The starting design is a 73-residue minibinder whose two helices, joined by a loop, lie against 2-C-methyl-D-erythritol 2,4-cyclodiphosphate synthase from Bacillota. All structures and binding effects here are computed predictions, with no experimental measurements behind them.

Target sequence: MEKYRIGFSVDIHQLSEGNGIYVGGIYIPCNKKSVAHSDGDCLLHAIAESILGALALGDLGKFFPPSDESIKGIASSKIAEFAVSKMFEQNYKINNIDCSIVLESPKLAKYMDEIKTNIAKLLFTDITNVSIKAGTNEKIGELGQGKAIQCFSTVMLVSDNK

Starting binder: RLEEVRNEKRKAMSQARLAKLEAEDYVRNHMNGLSEKEKEELIAEIKSIIEEILQAILAVLNELEAEVAAEEQ

Predicted structure:
Amino acid sequence: MEKYRIGFSVDIHQLSEGNGIYVGGIYIPCNKKSVAHSDGDCLLHAIAESILGALALGDLGKFFPPSDESIKGIASSKIAEFAVSKMFEQNYKINNIDCSIVLESPKLAKYMDEIKTNIAKLLFTDITNVSIKAGTNEKIGELGQGKAIQCFSTVMLVSDNK
Amino acid sequence: RLEEVRNEKRKAMSQARLAKLEAEDYVRNHMNGLSEKEKEELIAEIKSIIEEILQAILAVLNELEAEVAAEEQ
């Protein structure tokens, strides 16, 4: 069993008019919604995929196919819980995780502590192991960035020798 | 082990290639409200961010490789 494993993933969701978005399990009221089969939490999806990637278990589409009507509207926390359960099954825990969010609006600054706290709870790790950066990308300009949320997750797992 | 670190480097490169392909596929096939120019710009930006992340991962793994190599001498 390897002592360390690294996983990386990106998730992108189209945004449309709506009443709010989920980011890291936190609901943020705004004039947008995520276009998705789940509750559309791009950050939790990227986190879950990075964990599955670190475990070499494939991507979310293998376990949560978009064509599966039974999971329509599923809370993304359930998807994250699935990835964490697979991590524990293989005797790994979170060493640290670093996430980046590219989102023009709404601004995330006032929600960031809640988001970090919820992610640390979902991953069974100390908040000091969770880093999240949010911003806009000036190069995409006025046309593209407002229509999508992009979430990047890099995770290091460490062997859980108990 | 030196081989385990080298394997993690190969895995990180593969993950980055897959992430780029999956991001491109999503933008082209699922973001129908974007013009073709907007799609190309978004794809290029996502790929640039993925490449920066890959280089940061490889830098960490290169340092670990050097430490493991020194210990095995």

The binder's first helix hydrogen-bonds to the target backbone through E8, K11, Q15 and Y26. Its second helix lays I46, I49, I50, I53, I57 and L61 across target strands bearing I6, F8, I12 and F152, while binder E38, L42 and E45 meet the target loop from N137 to L143. Each step mutates the best binder so far, the incumbent, and is judged against it.

What does A16D+E45I+I50V do to the starting design? It is predicted to diminish binding sharply, and the variant cannot be placed reliably. Binder A16 and I50 lay by target F8, and E45 against target N137 and I140. A charge beside the aromatic ring may be costly, but the three mutations cannot be separated.

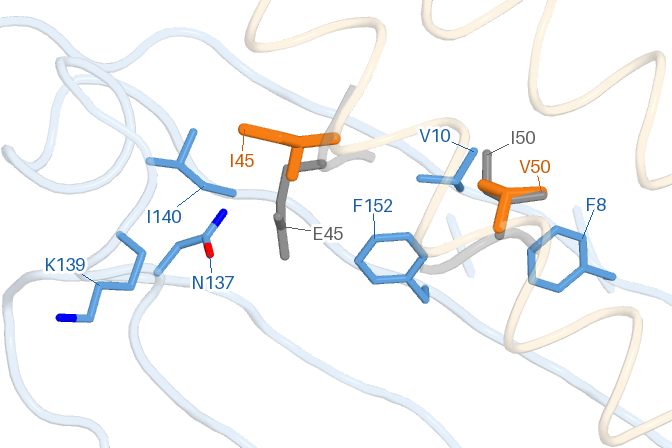
E45I and I50V near target F8, N137, I140 and F152, with old side chains in gray, new ones in orange and target residues in blue. Only one of the repeated predictions is pictured each time, with dashes for its possible hydrogen bonds; the description keeps to bonds found in a majority of the models.

How does Q15E+K37E+A69E fare? Predicted binding diminishes, with no dependable pose. Binder Q15 hydrogen-bonded to the backbone of target F8 and G53, while the other two positions had no lasting contact. Glutamate lacks glutamine's amide donor, which could matter here.

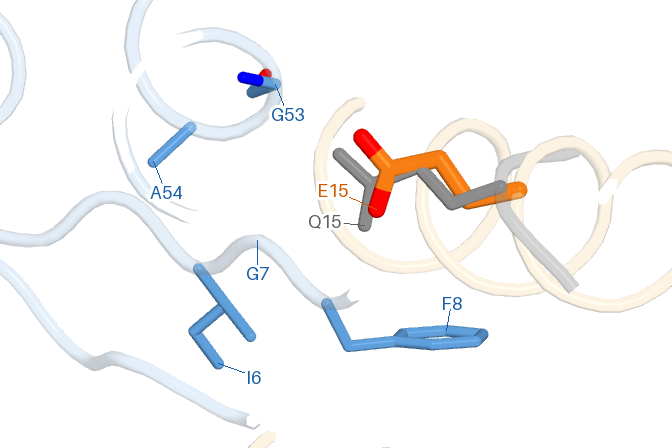
Q15E beside target I6, F8 and G53.

What about Q15N+H30N+I50W? The set is predicted to diminish binding greatly and leaves the placement uncertain. Asparagine keeps the amide at position 15 but shortens its reach, and tryptophan may crowd target F8. Binder H30 only grazed target Q14.

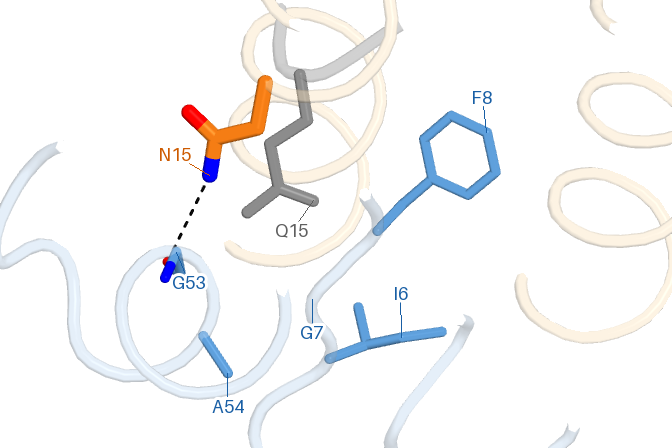
Q15N beside target F8, G53 and A54.

What follows from E8W+E38W+L61I? Modelled binding falls steeply, and no clear pose emerges. Binder E8 hydrogen-bonded to the backbone of target I6, L61 touched that same residue, and E38 rested on target L143. Two large rings replacing flexible acids may be hard to accommodate.

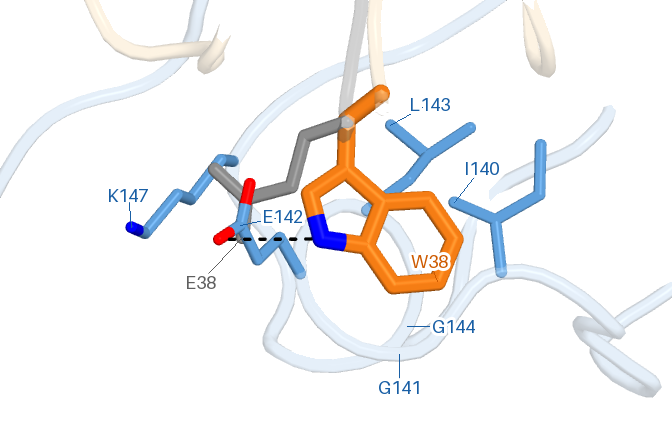
E38W by target L143, G144 and K147.

Where does A19I+E41I+E45I lead? To a large predicted loss of binding, without a trustworthy pose. Binder A19 sat lightly by target F8 and V10, and both glutamates lay near target I140. The isoleucines add bulk in the first helix and remove polar groups facing the target loop, either of which might hurt.

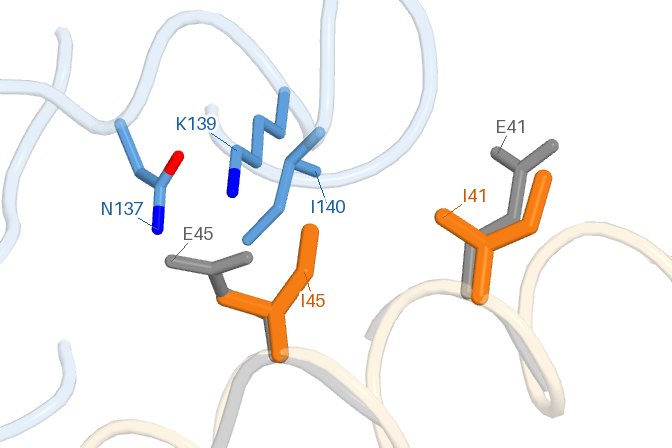
E45I and E41I near target N137, K139 and I140, with the variant laid onto the earlier design's pose.

How about K11M+A16F+L42E? This is predicted to diminish binding heavily, and the complex is unresolved. Methionine removes a positive charge near target R5, but cannot replace lysine's hydrogen bonds to the backbone of target I6 and A54. The other mutations put bulk by target F8 and charge by target I140.

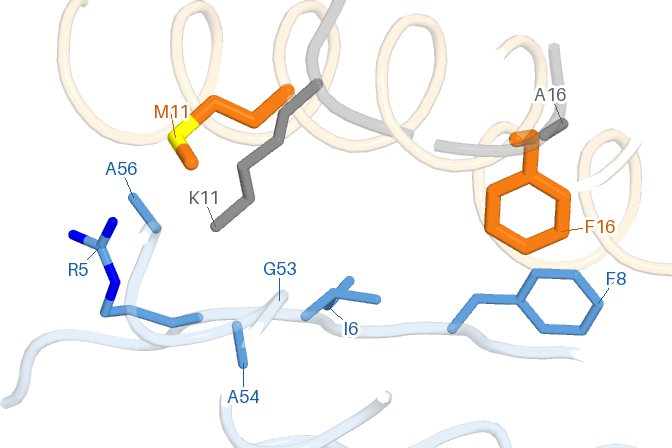
K11M and A16F near target R5, I6, F8 and A54.

What does L42H do alone? It is predicted to diminish binding. The leucine rested on target I140, whereas the histidine meets target L143, and binder I46 loses touch with target Q150. An aliphatic side chain probably suits this spot better than a polar ring.

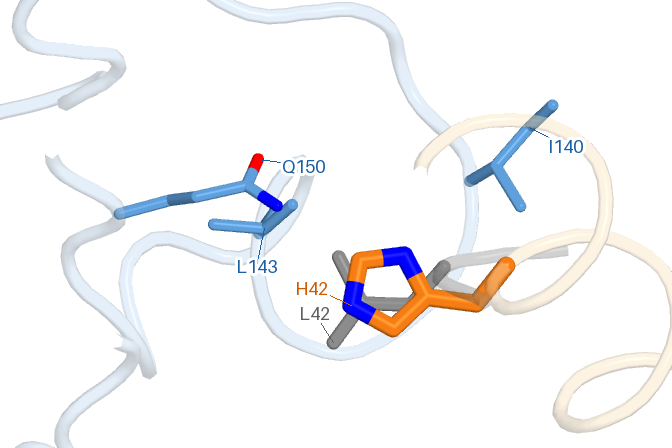
L42H among target I140, L143 and Q150.

And E45S alone? It is predicted to boost binding and becomes the incumbent. Glutamate simply lay against target N137 and I140; serine keeps the I140 contact and hydrogen-bonds to N137. A short polar group seems to fit beneath this loop, even though binder Q15 loses its bond to the backbone of target F8.

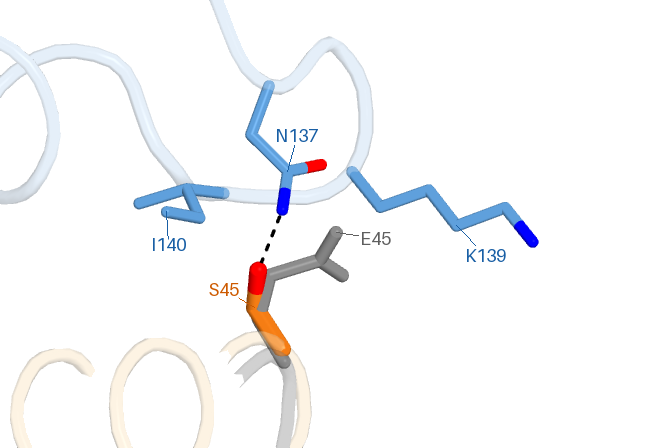
E45S beside target N137, K139 and I140.

What does R1Q+Y26F+L42I bring? A further boost in predicted binding, so all three mutations carry forward. Position 1 has no lasting contact either way. Binder F26 stays on target I12 but gives up tyrosine's contact with target H13 and its bond to the target Q14 backbone. Binder I42 settles against target G144, where leucine only brushed target I140 and Q150, and binder S45 engages target N137 more closely. Better seating of the loop is plausible, though no mutation can claim sole credit.

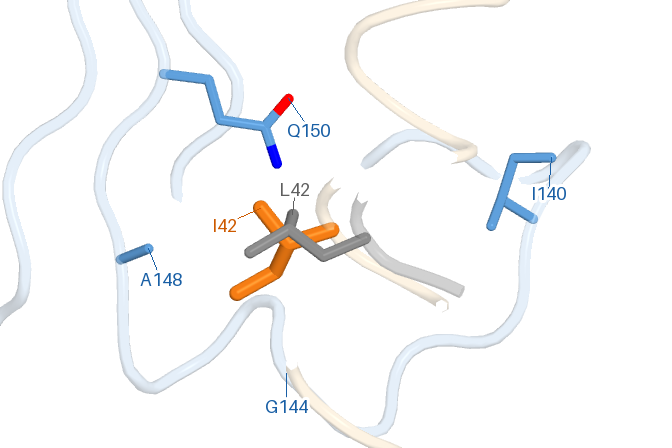
L42I among target I140, G144, A148 and Q150.

How does S45L+I46L+L61P compare? Expected binding diminishes drastically, with no reliable placement. Leucine cannot make the side-chain hydrogen bonds that binder S45 now forms with target N137 and Q150. I46L reshapes a contact with target I12 and F152, and proline may disrupt the helix beside target I6.

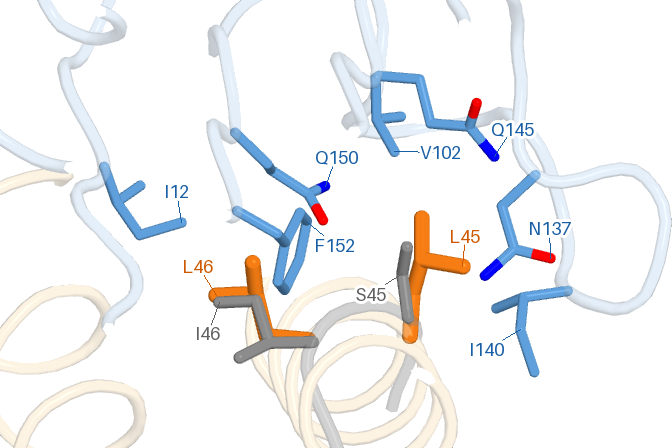
S45L and I46L near target I12, N137, Q150 and F152, with the variant laid onto the earlier design's pose.

What comes of E8F+E38R+L64W? It is predicted to diminish binding severely, and the binder's position is unclear. Binder E38 formed a salt bridge with target K147, which arginine would probably repel. Phenylalanine cannot hydrogen-bond to the target I6 backbone as E8 did, and tryptophan enlarges a residue that just reached target Y4.

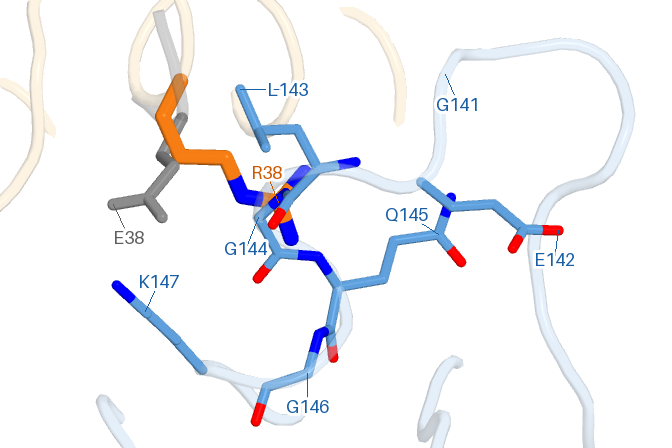
E38R near target L143, G144 and K147, with the variant laid onto the earlier design's pose.

What happens with K37E+I42L+S45E? Predicted binding drops a long way. Binder residue 37 leaves target L143, and residue 42 moves from target G144 to L143. Glutamate at 45 lies against target K139 and I140 without serine's hydrogen bonds, and the binder's loop lets go of target I12 and Q14. This agrees with the isolated E45S result, though the other mutations may contribute.

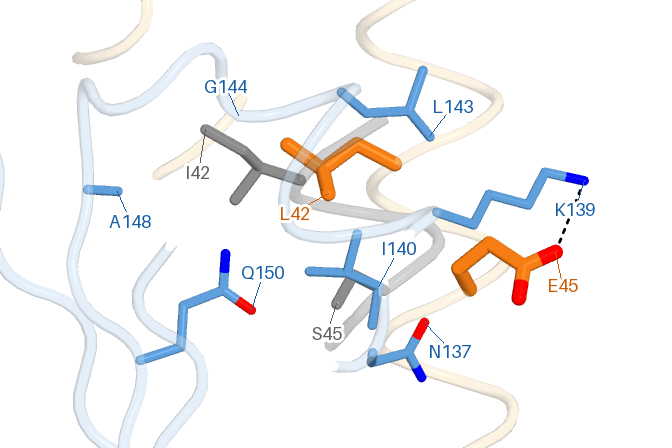
S45E and I42L near target N137, K139, I140, L143 and G144.

How does A16V+K37N+I50V turn out? It is predicted to boost binding greatly and takes over as the incumbent. Binder residue 16 still touches target F8, residue 50 still touches target F8 and F152, and N37 largely withdraws from target L143. Elsewhere, binder K11 gains a salt bridge to target E2 and Q15 bonds to the target I6 backbone, while S45 loosens on target N137. Growing one side chain and trimming another around F8 may seat the helices better. I50V also appeared in the first step's losing set, so its own effect is unsettled.

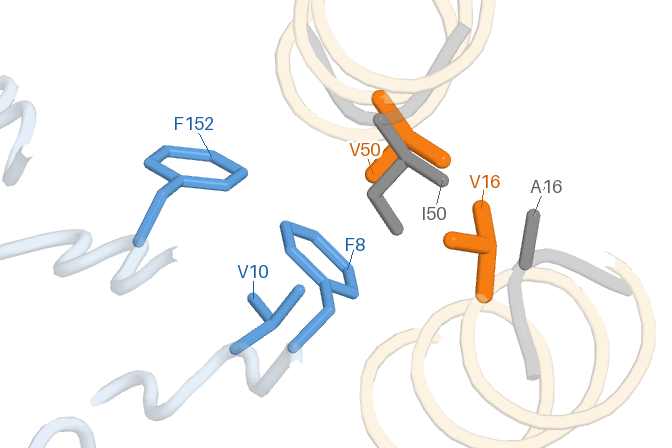
I50V and A16V around target F8, V10 and F152.

What is the effect of E41V+I42L+V50L? Binding is predicted to diminish. Valine keeps touching target L143 but loses the hydrogen bonds from binder E41 to the backbone of target L143 and G144. Binder L42 trades target G144 for Q150, and L50 also reaches target V10. Added packing does not seem to repay the polar losses, which include the first helix's salt bridge to target E2.

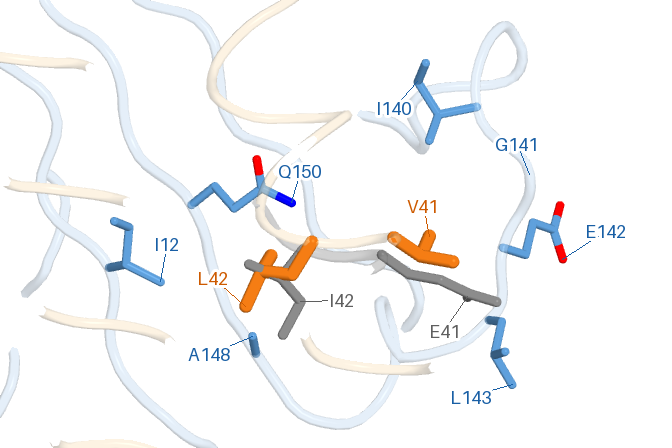
E41V and I42L near target G141, L143, A148 and Q150.

Where does E8Y+Q15I+M31Q leave the design? With much diminished predicted binding and no credible pose. Isoleucine cannot reproduce the bonds from binder Q15 to the backbone of target I6 and F8. Tyrosine replaces another backbone partner, and glutamine puts a polar group against target I12, so several causes are possible.

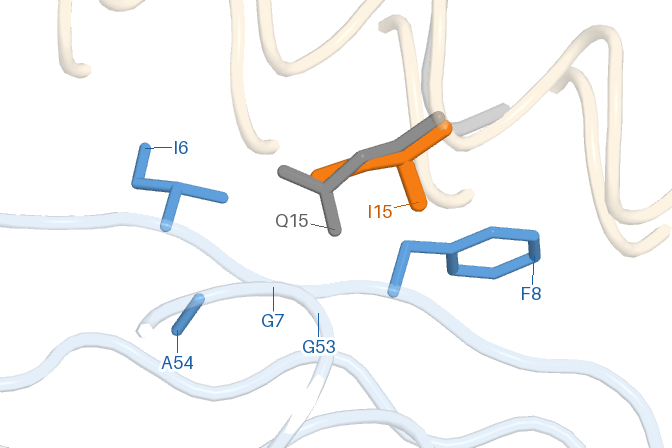
Q15I by target I6, F8 and G53, with the variant laid onto the earlier design's pose.

What does L34F do by itself? It is predicted to diminish binding markedly. The ring keeps leucine's contacts with target Q14 and K147 and adds target G144 and A148. However, binder G33 loses its bond to target Q14, and binder E38 and E41 each lose an interaction with target L143. The extra bulk appears to displace its neighbors.

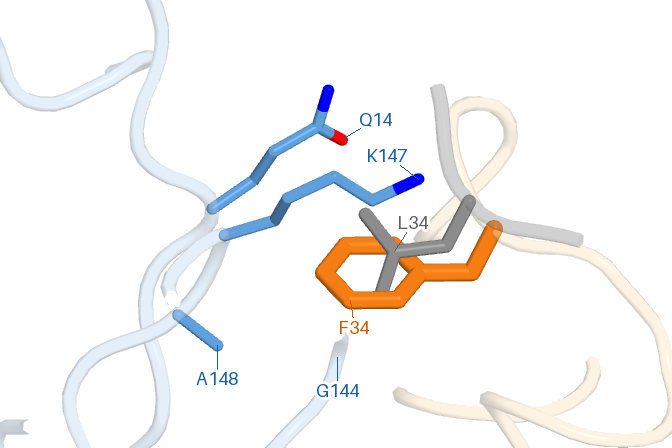
L34F among target Q14, G144, K147 and A148.

How does V16T+I57W+L61F perform? Computed binding falls a great deal. All three positions keep their partners: target F8 for residue 16, target I6 and T154 for 57, and target I6 for 61. The tryptophan also reaches target F8, and binder E8 leaves target R5. These modest changes do not explain so large a loss.

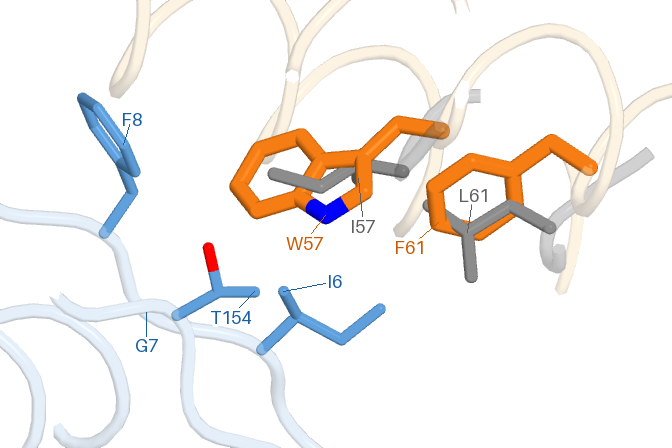
I57W and L61F over target I6, F8 and T154.

What about M31H on its own? It is predicted to diminish binding strongly, leaving no well-defined complex. Binder M31 lay across target I12 and Q14, and a rigid, polar ring probably cannot stand in for that flexible hydrophobic chain.

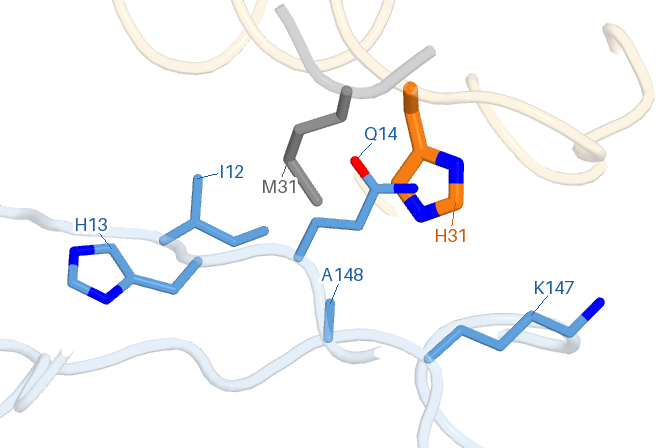
M31H near target I12, H13 and Q14.

What does V5I+E41Q+I42L yield? Predicted binding diminishes. Position 5 has no lasting target contact. Binder Q41 still hydrogen-bonds to the loop backbone, but at target E142 and L143 instead of L143 and G144. Binder L42 again leaves target G144 for Q150, and the salt bridge between binder K11 and target E2 disappears. Every return to leucine at 42 accompanies a loss, though it is never tested alone.

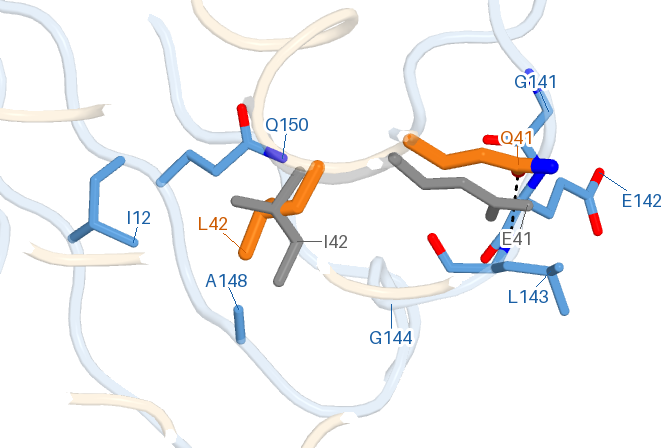
E41Q and I42L near target E142, L143, G144 and Q150.

The best design overall carries R1Q+A16V+Y26F+K37N+L42I+E45S+I50V. It is predicted to bind far better than the start, and its modelled interface is confident.

Final binder: QLEEVRNEKRKAMSQVRLAKLEAEDFVRNHMNGLSENEKEEIIASIKSIVEEILQAILAVLNELEAEVAAEEQ

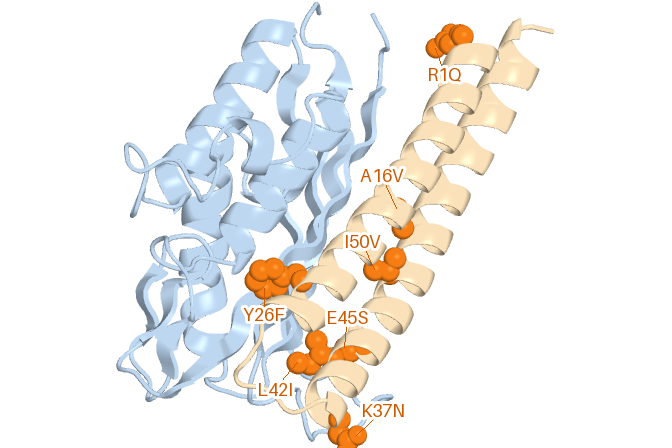
The whole final complex, with the target in pale blue, the binder in pale orange and side chains that differ from the start as orange spheres.

For this target, the predictions favor a hydrophobic face of modest side chains over the strands: binder V16, A19, V50 and I53 around target F8, I49 on target F152, I46 and M31 on target I12, and I57 and L61 on target I6. They also favor polar partners for exposed backbone, with binder E8 and Q15 at the first strand and E41 at the loop around target L143. Along that loop, the preferred set is an acid at binder position 38 facing target K147, isoleucine at 42, and serine at 45 bonding to target N137 and Q150.

The clearest single-mutation evidence supports serine over glutamate at binder position 45 and argues against histidine at 31 or 42 and phenylalanine at 34. Combined mutations suggest, less firmly, avoiding large aromatics in place of smaller interface residues and keeping the side chains that hydrogen-bond to the target backbone. In these predictions, touching more of the target is no gain when it costs the polar contacts nearby.